# Antibody Fv variants against nitrogen regulatory protein P-II

Target, nitrogen regulatory protein P-II from Pseudomonadota: MYDATKLVIITERTILDGVTALIEQGGATGYTHVDAGGKGSRGKRSASRPGISGVMSNVKIESIVADRKTAEEIITAVATKYFQHYSGIAYVEPVEILRRHKFEV

Starting Fv, numbered sequentially along each chain: VH: EVQLVQSGAEVKKPGASVKVSCKASGYTFTTNAYHWVRQAPGQGLEWIGGIRGGTGKTFYRRKFQGRVTMTADTSTSTVYMELSSLRSEDTAVYYCARMDLLSLGSFDYWGQGTLVTVSS VL: DVQVTQSPSSLSASVGDRVTITCRSSQSIDGGDPNQTLSWYLHKPGKAPQLLIYEISNRFSGVPDRFSGSGSGTDFTLTISSLQPEDFATYYCQQSYKFTSTFGQGTKVEIK

This is the structural model for those sequences.
């Protein structure tokens, strides 16, 4: 088993492409996302997003990177760029992975 | 303080190769991408390609594919661009530039430039 | 490849003038697509280029508010509301899509 860091971002679907761009540019080789429902500090929908969208307006995005500093910089960039105007949370957690080469070039 | 410091000027003959370095400091090297842009005398800016600092993944403009190689050394926070089979029209100032996470697609800090002169 | 064309190629103006430079991209740029962007740079001889505007309309840190960017689709504009002596330079627009980039040919701004 190899040590790694998982980053997790739970936020509005409307910024999914922006968040995944930051994940990839920050040095991750991949990510996974799933639809999510929930309540944030700003309610179920972004205060800045007009519309009548469906209940599942959130996504949970996960990515595993080699070290904690890489993960922290990515989620900090996500928060800096998006969380002033969109609801969301981001965090990191230590993980153990079976194959180290999954995030190597 | 963000800095990109490039290697010094080079004089080369046609057919030779040149390797220019760009050392980054003042920020995390691996979460950024580095691009190379040149300006020939009397010409505008021309994008050559880029490399992701952490993964080493490269993207080259089609015009340069086959002649350009970009590499990154994370232990020294340095990126390199090597251009082979030099011609006189490759005479230019070569810049490295950083693309950070907060302004994706834009080059917020630039090296000082490296003059490469190709002459017989 | 994406083509990016600036207009005019050069202009002469006096201190205090309003200056407008246009940029046309052969590929439509949706201002909300994080994989697409348009940026503006200032470049003086002997100096490195300097970022002025990123993501079409955002001023980079330290850029005076006389510089503004606007546009959508294929047409974009850099405006200098009141030209200053230090604004003599060549200005470039730059289109980016994912990891690739294209610069316009440049617009040289000269004093009358």
């Amino acid at each position: 088993m190899y040590d790694a860091t998982k980053l997790v971002i739970i936020t509005e679907r409307t910024i999914l492409d922006g968040v995944t761009a930051l994940i990839e540019q920050g040095g991750a080789t991949g990510y996974t996302h799933v639809d999510a429902g929930g309540k944030g500090s700003r309610g179920k929908r972004s205060a800045s997003r007009p519309g009548i969208s469906g209940v599942m307006s959130n996504v949970k995005i996960e990515s595993i990177v080699a070290d904690r500093k890489t993960a922290e910089e990515i989620i900090t960039a996500v928060a800096t760029k998006y969380f002033q105007h969109y609801s969301g949370i981001a965090y990191v957690e230590p993980v153990e992975i079976l194959r180290r080469h999954k995030f190597e070039v | 303080e963000v800095q990109l410091v490039q290697s010094g000027a080079e004089v080369k003959k046609p057919g030779a190769s040149v390797k220019v370095s760009c050392k980054a400091s003042g920020y995390t090297f691996t979460t950024n991408a580095y691009h190379w842009v040149r300006q020939a005398p009397g010409q505008g800016l021309e994008w050559i390609g880029g490399i992701r600092g952490g993964t080493g993944k490269t993207f080259y403009r089609r015009k340069f594919q086959g002649r350009v190689t970009m590499t990154a050394d994370t232990s020294t926070s340095t990126v390199y661009m090597e251009l082979s089979s030099l011609r006189s029209e490759d005479t230019a100032v070569y810049y490295c530039a950083r693309m950070d996470l907060l302004s994706l697609g834009s080059f917020d800090y630039w090296g000082q430039g490296t003059l490469v002169t190709v002459s017989s | 490849d994406v083509q990016v064309t600036q207009s005019p190629s050069s202009l002469s103006a006096s201190v205090g003038d309003r200056v407008t430079i246009t940029c046309r991209s052969s590929q439509s740029i949706d201002g909300g697509d994080p994989n697409q962007t348009l940026s503006w740079y200032l470049h003086k001889p002997g100096k490195a280029p300097q970022l002025l505007i990123y993501e079409i309309s955002n001023r980079f840190s330290g850029v005076p508010d006389r510089f503004s960017g606007s546009g959508s689709g294929t047409d974009f504009t850099l405006t200098i509301s009141s030209l200053q002596p230090e604004d003599f330079a060549t200005y470039y627009c730059q289109q980016s899509y994912k990891f690739t980039s294209t610069f316009g040919q440049g617009t040289k701004v000269e004093i009358k």

All structures and effects on binding are computational predictions, not measurements.

## VL CDR1 beside target Asp17 and Ala21

Trial 1 introduces VL P34T into the starting design, replacing a CDR1 proline that rests against target Asp17 and Gly18. The predicted effect is negative, and the starting design remains the incumbent. The variant cannot be placed reliably on the target, so its contacts are unknown. Proline restricts the backbone and may hold this loop in a suitable shape.

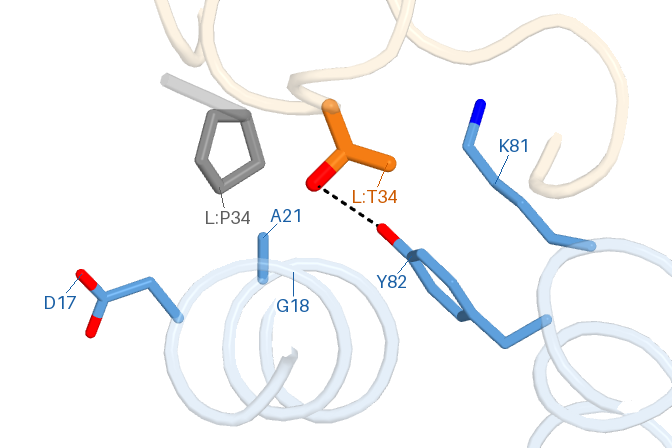
VL P34T near target Asp17, Gly18 and Tyr82, with the old side chain in gray, the new one in orange and target residues in blue. Throughout, dashed lines are the polar contacts of just the one model drawn; some don't hold up in repeat predictions, and the text doesn't count them.

Trial 2 makes VL N35L at the next position, where asparagine only grazes target Ala21. This variant is predicted to bind more tightly and becomes the incumbent. VL Leu35 lightly touches target Asp17 and Ala21. Such marginal contacts explain little, although leucine may be easier to withdraw from water than a polar amide.

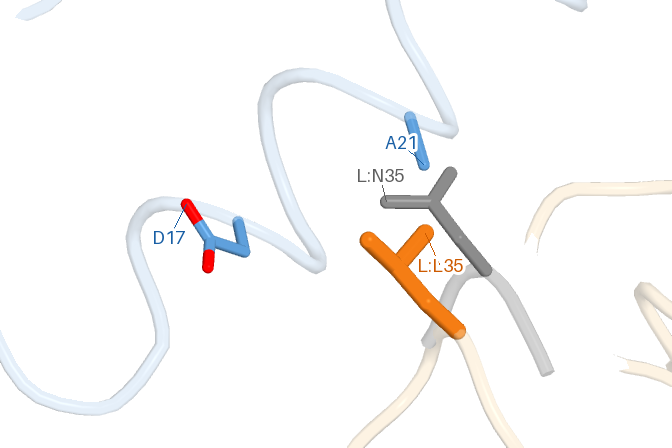
VL N35L beside target Asp17 and Ala21.

## The VH loops around target Gln25 and Glu73

Trial 3 combines VH T28N in CDR1 with VH D100I in CDR3. VH Thr28 lies against target Glu73 and hydrogen-bonds to it, while VH Asp100 shares a backbone hydrogen bond with target Gln25. The pair is expected to reduce affinity greatly and is not retained. No dependable binding geometry emerges. Either hydrogen bond could be disturbed, and the two effects cannot be separated.

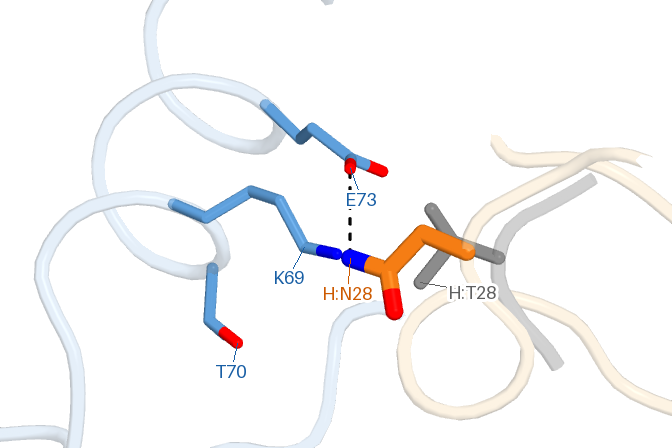
VH T28N near target Lys69, Thr70 and Glu73.

Trial 4 makes two CDR3 mutations, VH M99L and S103Q. VH Met99 forms a backbone hydrogen bond with target Gln25, whereas VH Ser103 has no persistent target contact. The predicted effect is strongly negative, leaving the incumbent unchanged. The modelled complex is too uncertain to assign contacts. Since the only direct interaction at stake is a backbone bond, an altered loop shape is a plausible cause.

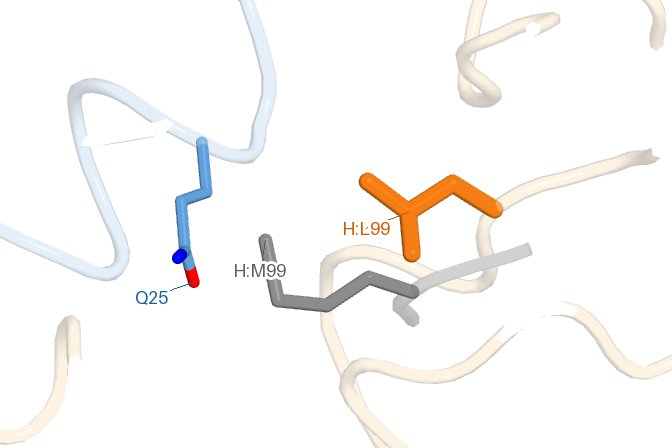
VH M99L next to target Gln25.

Trial 5 pairs VH R52I in CDR2 with VH L104F in CDR3. The arginine lies against target Glu24, and the leucine against target Ala21, Leu22 and Gln25. The variant is predicted to bind much more tightly, and both mutations join VL N35L in the incumbent. VH Ile52 reaches target Gln25 as well as Glu24, while VH Phe104 keeps the leucine's partners. Elsewhere, VH Lys57 gains a salt bridge to target Glu24, VH Ala33 meets target Gln25, and VL Pro34 meets target Tyr82. The aromatic ring may cover the helix surface more fully, and removing the arginine may free the glutamate to pair with the lysine. Neither mutation can be credited alone.

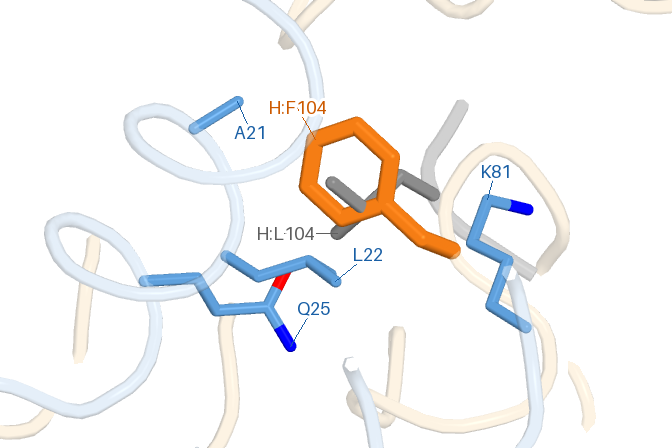
VH L104F among target Ala21, Leu22, Gln25 and Lys81.

In trial 6, VH F104E puts a carboxylate in place of the ring covering target Ala21, Leu22 and Gln25. It is expected to reduce affinity sharply, so phenylalanine stays. VH Glu104 still touches target Leu22 and forms a salt bridge with target Lys81, but loses the other contacts. The ion pair apparently cannot repay the lost packing and the cost of holding a charge against a largely nonpolar patch.

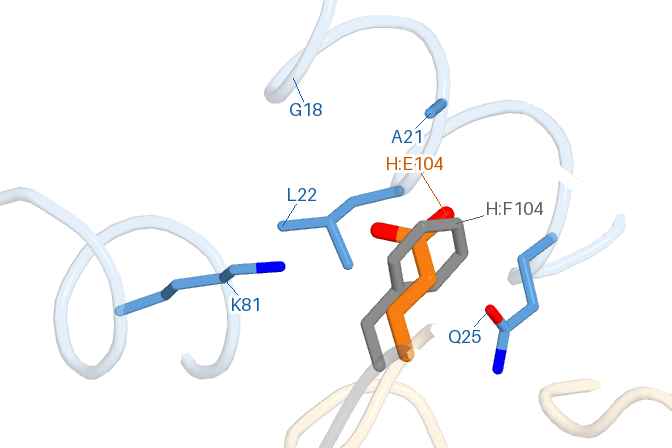
VH F104E with target Ala21, Leu22, Gln25 and Lys81.

Trial 7 tests VH T31E in CDR1, where threonine contacts target Gly26, Thr70 and Glu73 and hydrogen-bonds to the last of these. The variant is predicted to bind more weakly and is set aside. VH Glu31 hydrogen-bonds to target Thr70 but brings its negative charge close to target Glu73. Other contacts shift too, including the loss of that between VH Ala33 and target Gln25. Exchanging a hydrogen-bond donor for a repelling charge is the likely penalty.

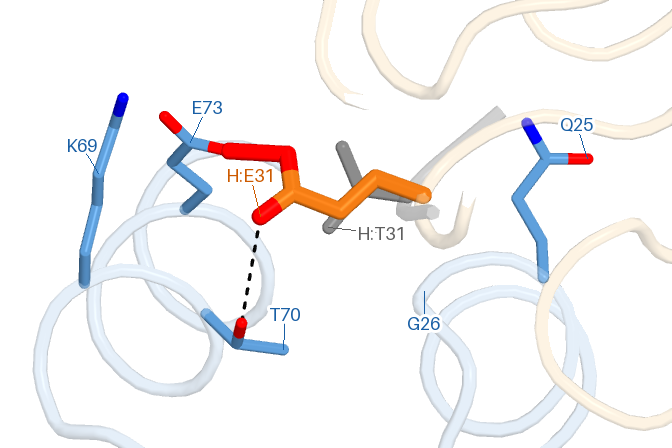
VH T31E near target Gly26, Thr70 and Glu73.

Trial 8, VH G54V, adds a side chain to a CDR2 glycine that skims target Gly27 and Val105. Its predicted effect is negative, and glycine is kept. VH Val54 settles against target Gly27, while the backbone hydrogen bond to target Gln25 passes from VH Asp100 to VH Thr31. These contacts do not clearly explain the result, but the turn may need glycine's small size or conformational freedom.

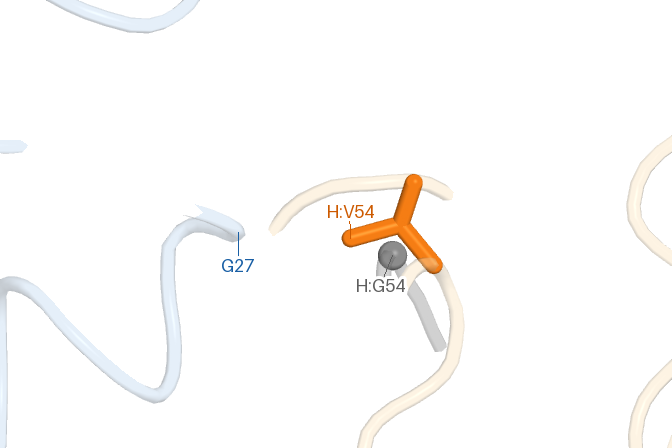
VH G54V beside target Gly27.

## The VL rim and VH CDR3

Trial 9 makes VL G32I at a CDR1 position with no lasting target contact. Predicted binding is essentially unchanged, and the incumbent stands. VL Ile32 only brushes target Thr14, which suggests that the position is too peripheral for added nonpolar surface to matter.

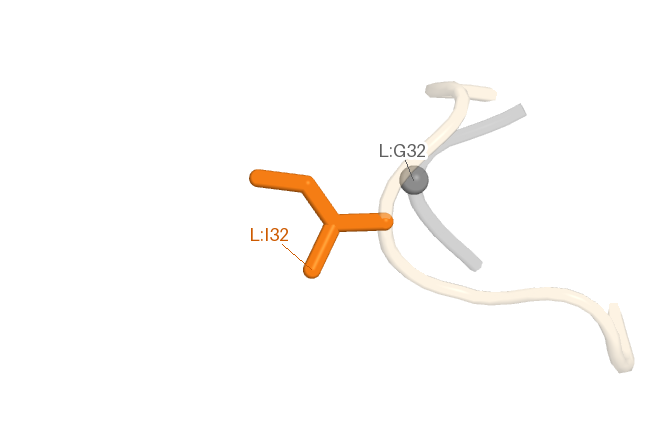
VL G32I, with no target residue near enough to be drawn.

Trial 10 combines VH L101N with VL L35H. In the incumbent, VH Leu101 spans two target helices, touching Leu22 and Gln25 on one and Glu73, Ile74 and Ala77 on the other, while VL Leu35 lies against target Asp17 and Gly18. The variant is predicted to bind far more weakly and is dropped. VH Asn101 hydrogen-bonds to target Gln25 but otherwise meets only target Ala77, and VL His35 retains only target Asp17. Loss of nonpolar packing between the helices is a likely cause, although the VL mutation may contribute.

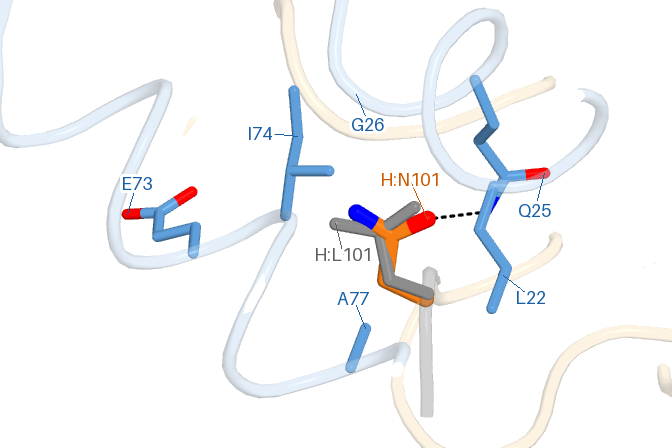
VH L101N among target Leu22, Gln25, Glu73, Ile74 and Ala77.

## The three VH CDRs along the target helices and Gly27 loop

Trial 11 introduces VH T55V and D100F. The CDR2 threonine rests on target Gly27 and Val105, and the CDR3 aspartate has its backbone hydrogen bond to target Gln25. Together the mutations are expected to reduce affinity greatly, and neither is carried forward. The variant has no well-defined placement on the target. As in trial 3, a bulky hydrophobic residue occupies VH position 100, suggesting that the loop accommodates these poorly, though both trials include a second mutation.

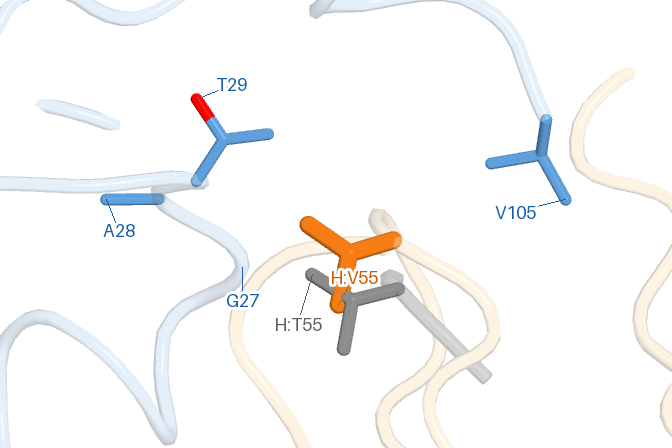
VH T55V near target Gly27, Thr29 and Val105.

Trial 12 changes two CDR1 residues through VH T28W and A33T. VH Thr28 now hydrogen-bonds to target Lys69 and Glu73, and VH Ala33 touches target Gln25. The predicted effect is roughly neutral, so the incumbent is kept. VH Trp28 spreads over target Asp67, Lys69 and Glu73 and hydrogen-bonds to target Thr70, while VH Thr33 preserves the alanine's contact. VH Thr31 gains a backbone hydrogen bond to target Gln25, and VL Lys98 a salt bridge to target Glu24. These gains may simply offset the hydrogen bonds given up.

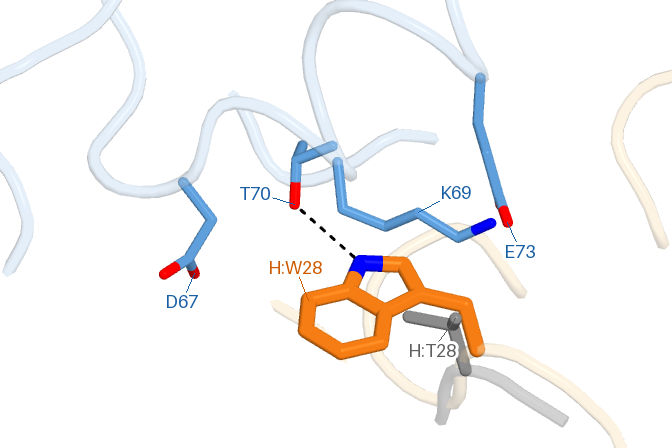
VH T28W with target Asp67, Lys69, Thr70 and Glu73.

Trial 13 applies VH A33Y and L101E, replacing the alanine against target Gln25 and the leucine that bridges the two target helices. The predicted effect is strongly negative, and the incumbent holds. No trustworthy complex is obtained. Tyrosine may be too large for a site that accepts alanine or threonine, and glutamate would bring charge toward target Leu22, Ile74 and the acidic Glu73. Either could account for the result.

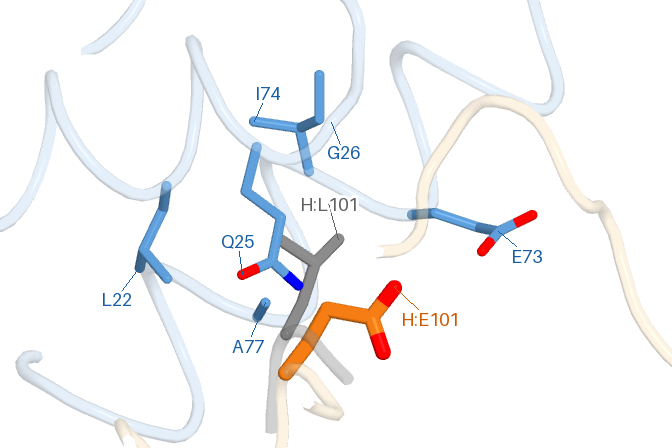
VH L101E overlaid on the incumbent's pose, with target Leu22, Gln25, Glu73, Ile74 and Ala77.

Trial 14 makes VH I52T and G54K in CDR2. The isoleucine lies against target Glu24 and Gln25, and the glycine just reaches target Gly27 and Val105. This variant is predicted to bind more weakly and is not adopted. VH Thr52 keeps only faint contact with the isoleucine's partners, while VH Lys54 leans on target Gly27 and Val105. VL Phe99 loses target Glu24, and the backbone hydrogen bond shifts as in trial 8. Thinner packing at VH position 52 and the loss of glycine may both contribute.

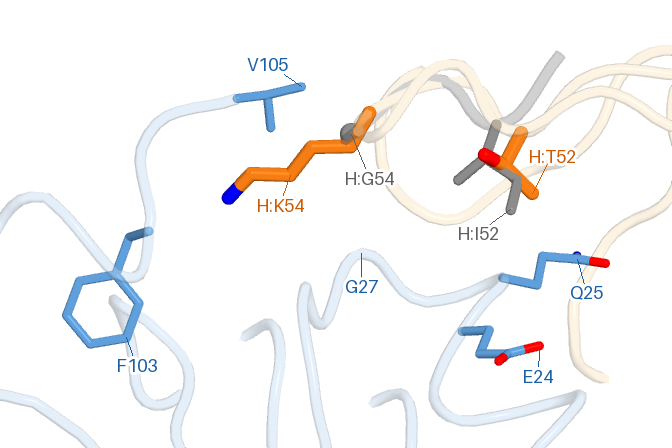
VH I52T and G54K near target Glu24, Gln25, Gly27 and Val105.

Trial 15 combines VH N32A in CDR1 with VH D100S in CDR3. The asparagine grazes target Gln25, to which the aspartate makes its backbone hydrogen bond. The pair is expected to enhance affinity and enters the incumbent. VH Ala32 and Ser100 both touch target Gln25 only lightly, VH Thr31 takes over the backbone bond, and VH Thr55 loses target Val105. The same bond exchange accompanies weaker predicted binding in trials 8 and 14, so the contacts do not explain the gain. Smaller side chains may ease crowding, or removing a charge may lower the cost of excluding water.

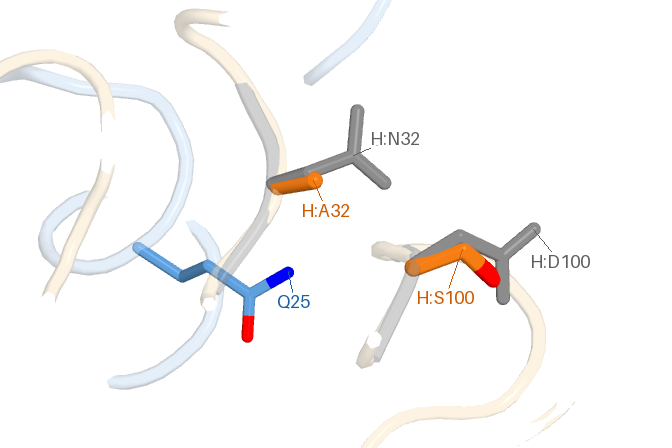
VH N32A and D100S beside target Gln25.

## The complete interface

The highest-ranked design is that of trial 15, carrying VH N32A, R52I, D100S and L104F together with VL N35L. It is predicted to bind much more tightly than the starting Fv, and its interface is modelled with confidence.

Final Fv: VH: EVQLVQSGAEVKKPGASVKVSCKASGYTFTTAAYHWVRQAPGQGLEWIGGIIGGTGKTFYRRKFQGRVTMTADTSTSTVYMELSSLRSEDTAVYYCARMSLLSFGSFDYWGQGTLVTVSS VL: DVQVTQSPSSLSASVGDRVTITCRSSQSIDGGDPLQTLSWYLHKPGKAPQLLIYEISNRFSGVPDRFSGSGSGTDFTLTISSLQPEDFATYYCQQSYKFTSTFGQGTKVEIK

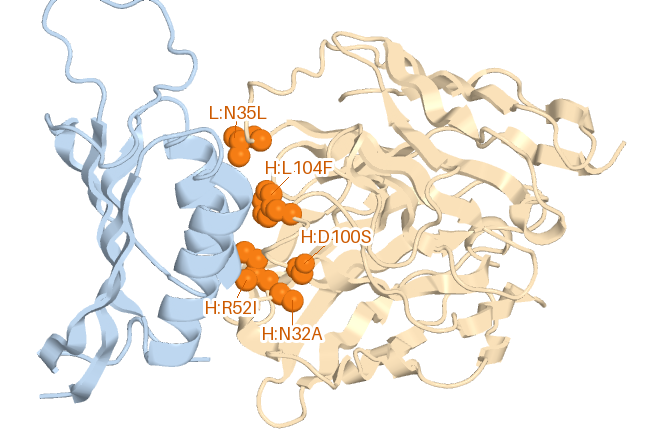
The whole final complex, with the target in pale blue, the Fv in pale orange and side chains that differ from the start as orange spheres.

The predictions favor a nonpolar core over the two target helices. VH Leu101 bridges them, VH Phe104 covers target Ala21, Leu22 and Gln25, and VH Ile52 lies against target Glu24 and Gln25. VH Leu102 and VL Phe99, neither varied here, extend this surface. Around the core, the favored design offers complementary polar groups: VH Thr28 and Thr31 hydrogen-bond to target Glu73, VH Lys57 and VL Lys98 pair with target Glu24, and VL Glu55 pairs with target Lys81. In supporting positions, the predictions favor small residues at VH 32, 33 and 100, glycine at VH 54, proline at VL 34 and leucine at VL 35.

They disfavor charge at VH 104 and an acid at VH 31, facing target Glu73. On the less direct evidence of paired mutations, they also disfavor polar residues at VH 101, bulky ones at VH 33 or 100, and the combination of VH M99L and S103Q. Against this target, an added hydrogen bond or salt bridge is not expected to make up for lost nonpolar packing in the core.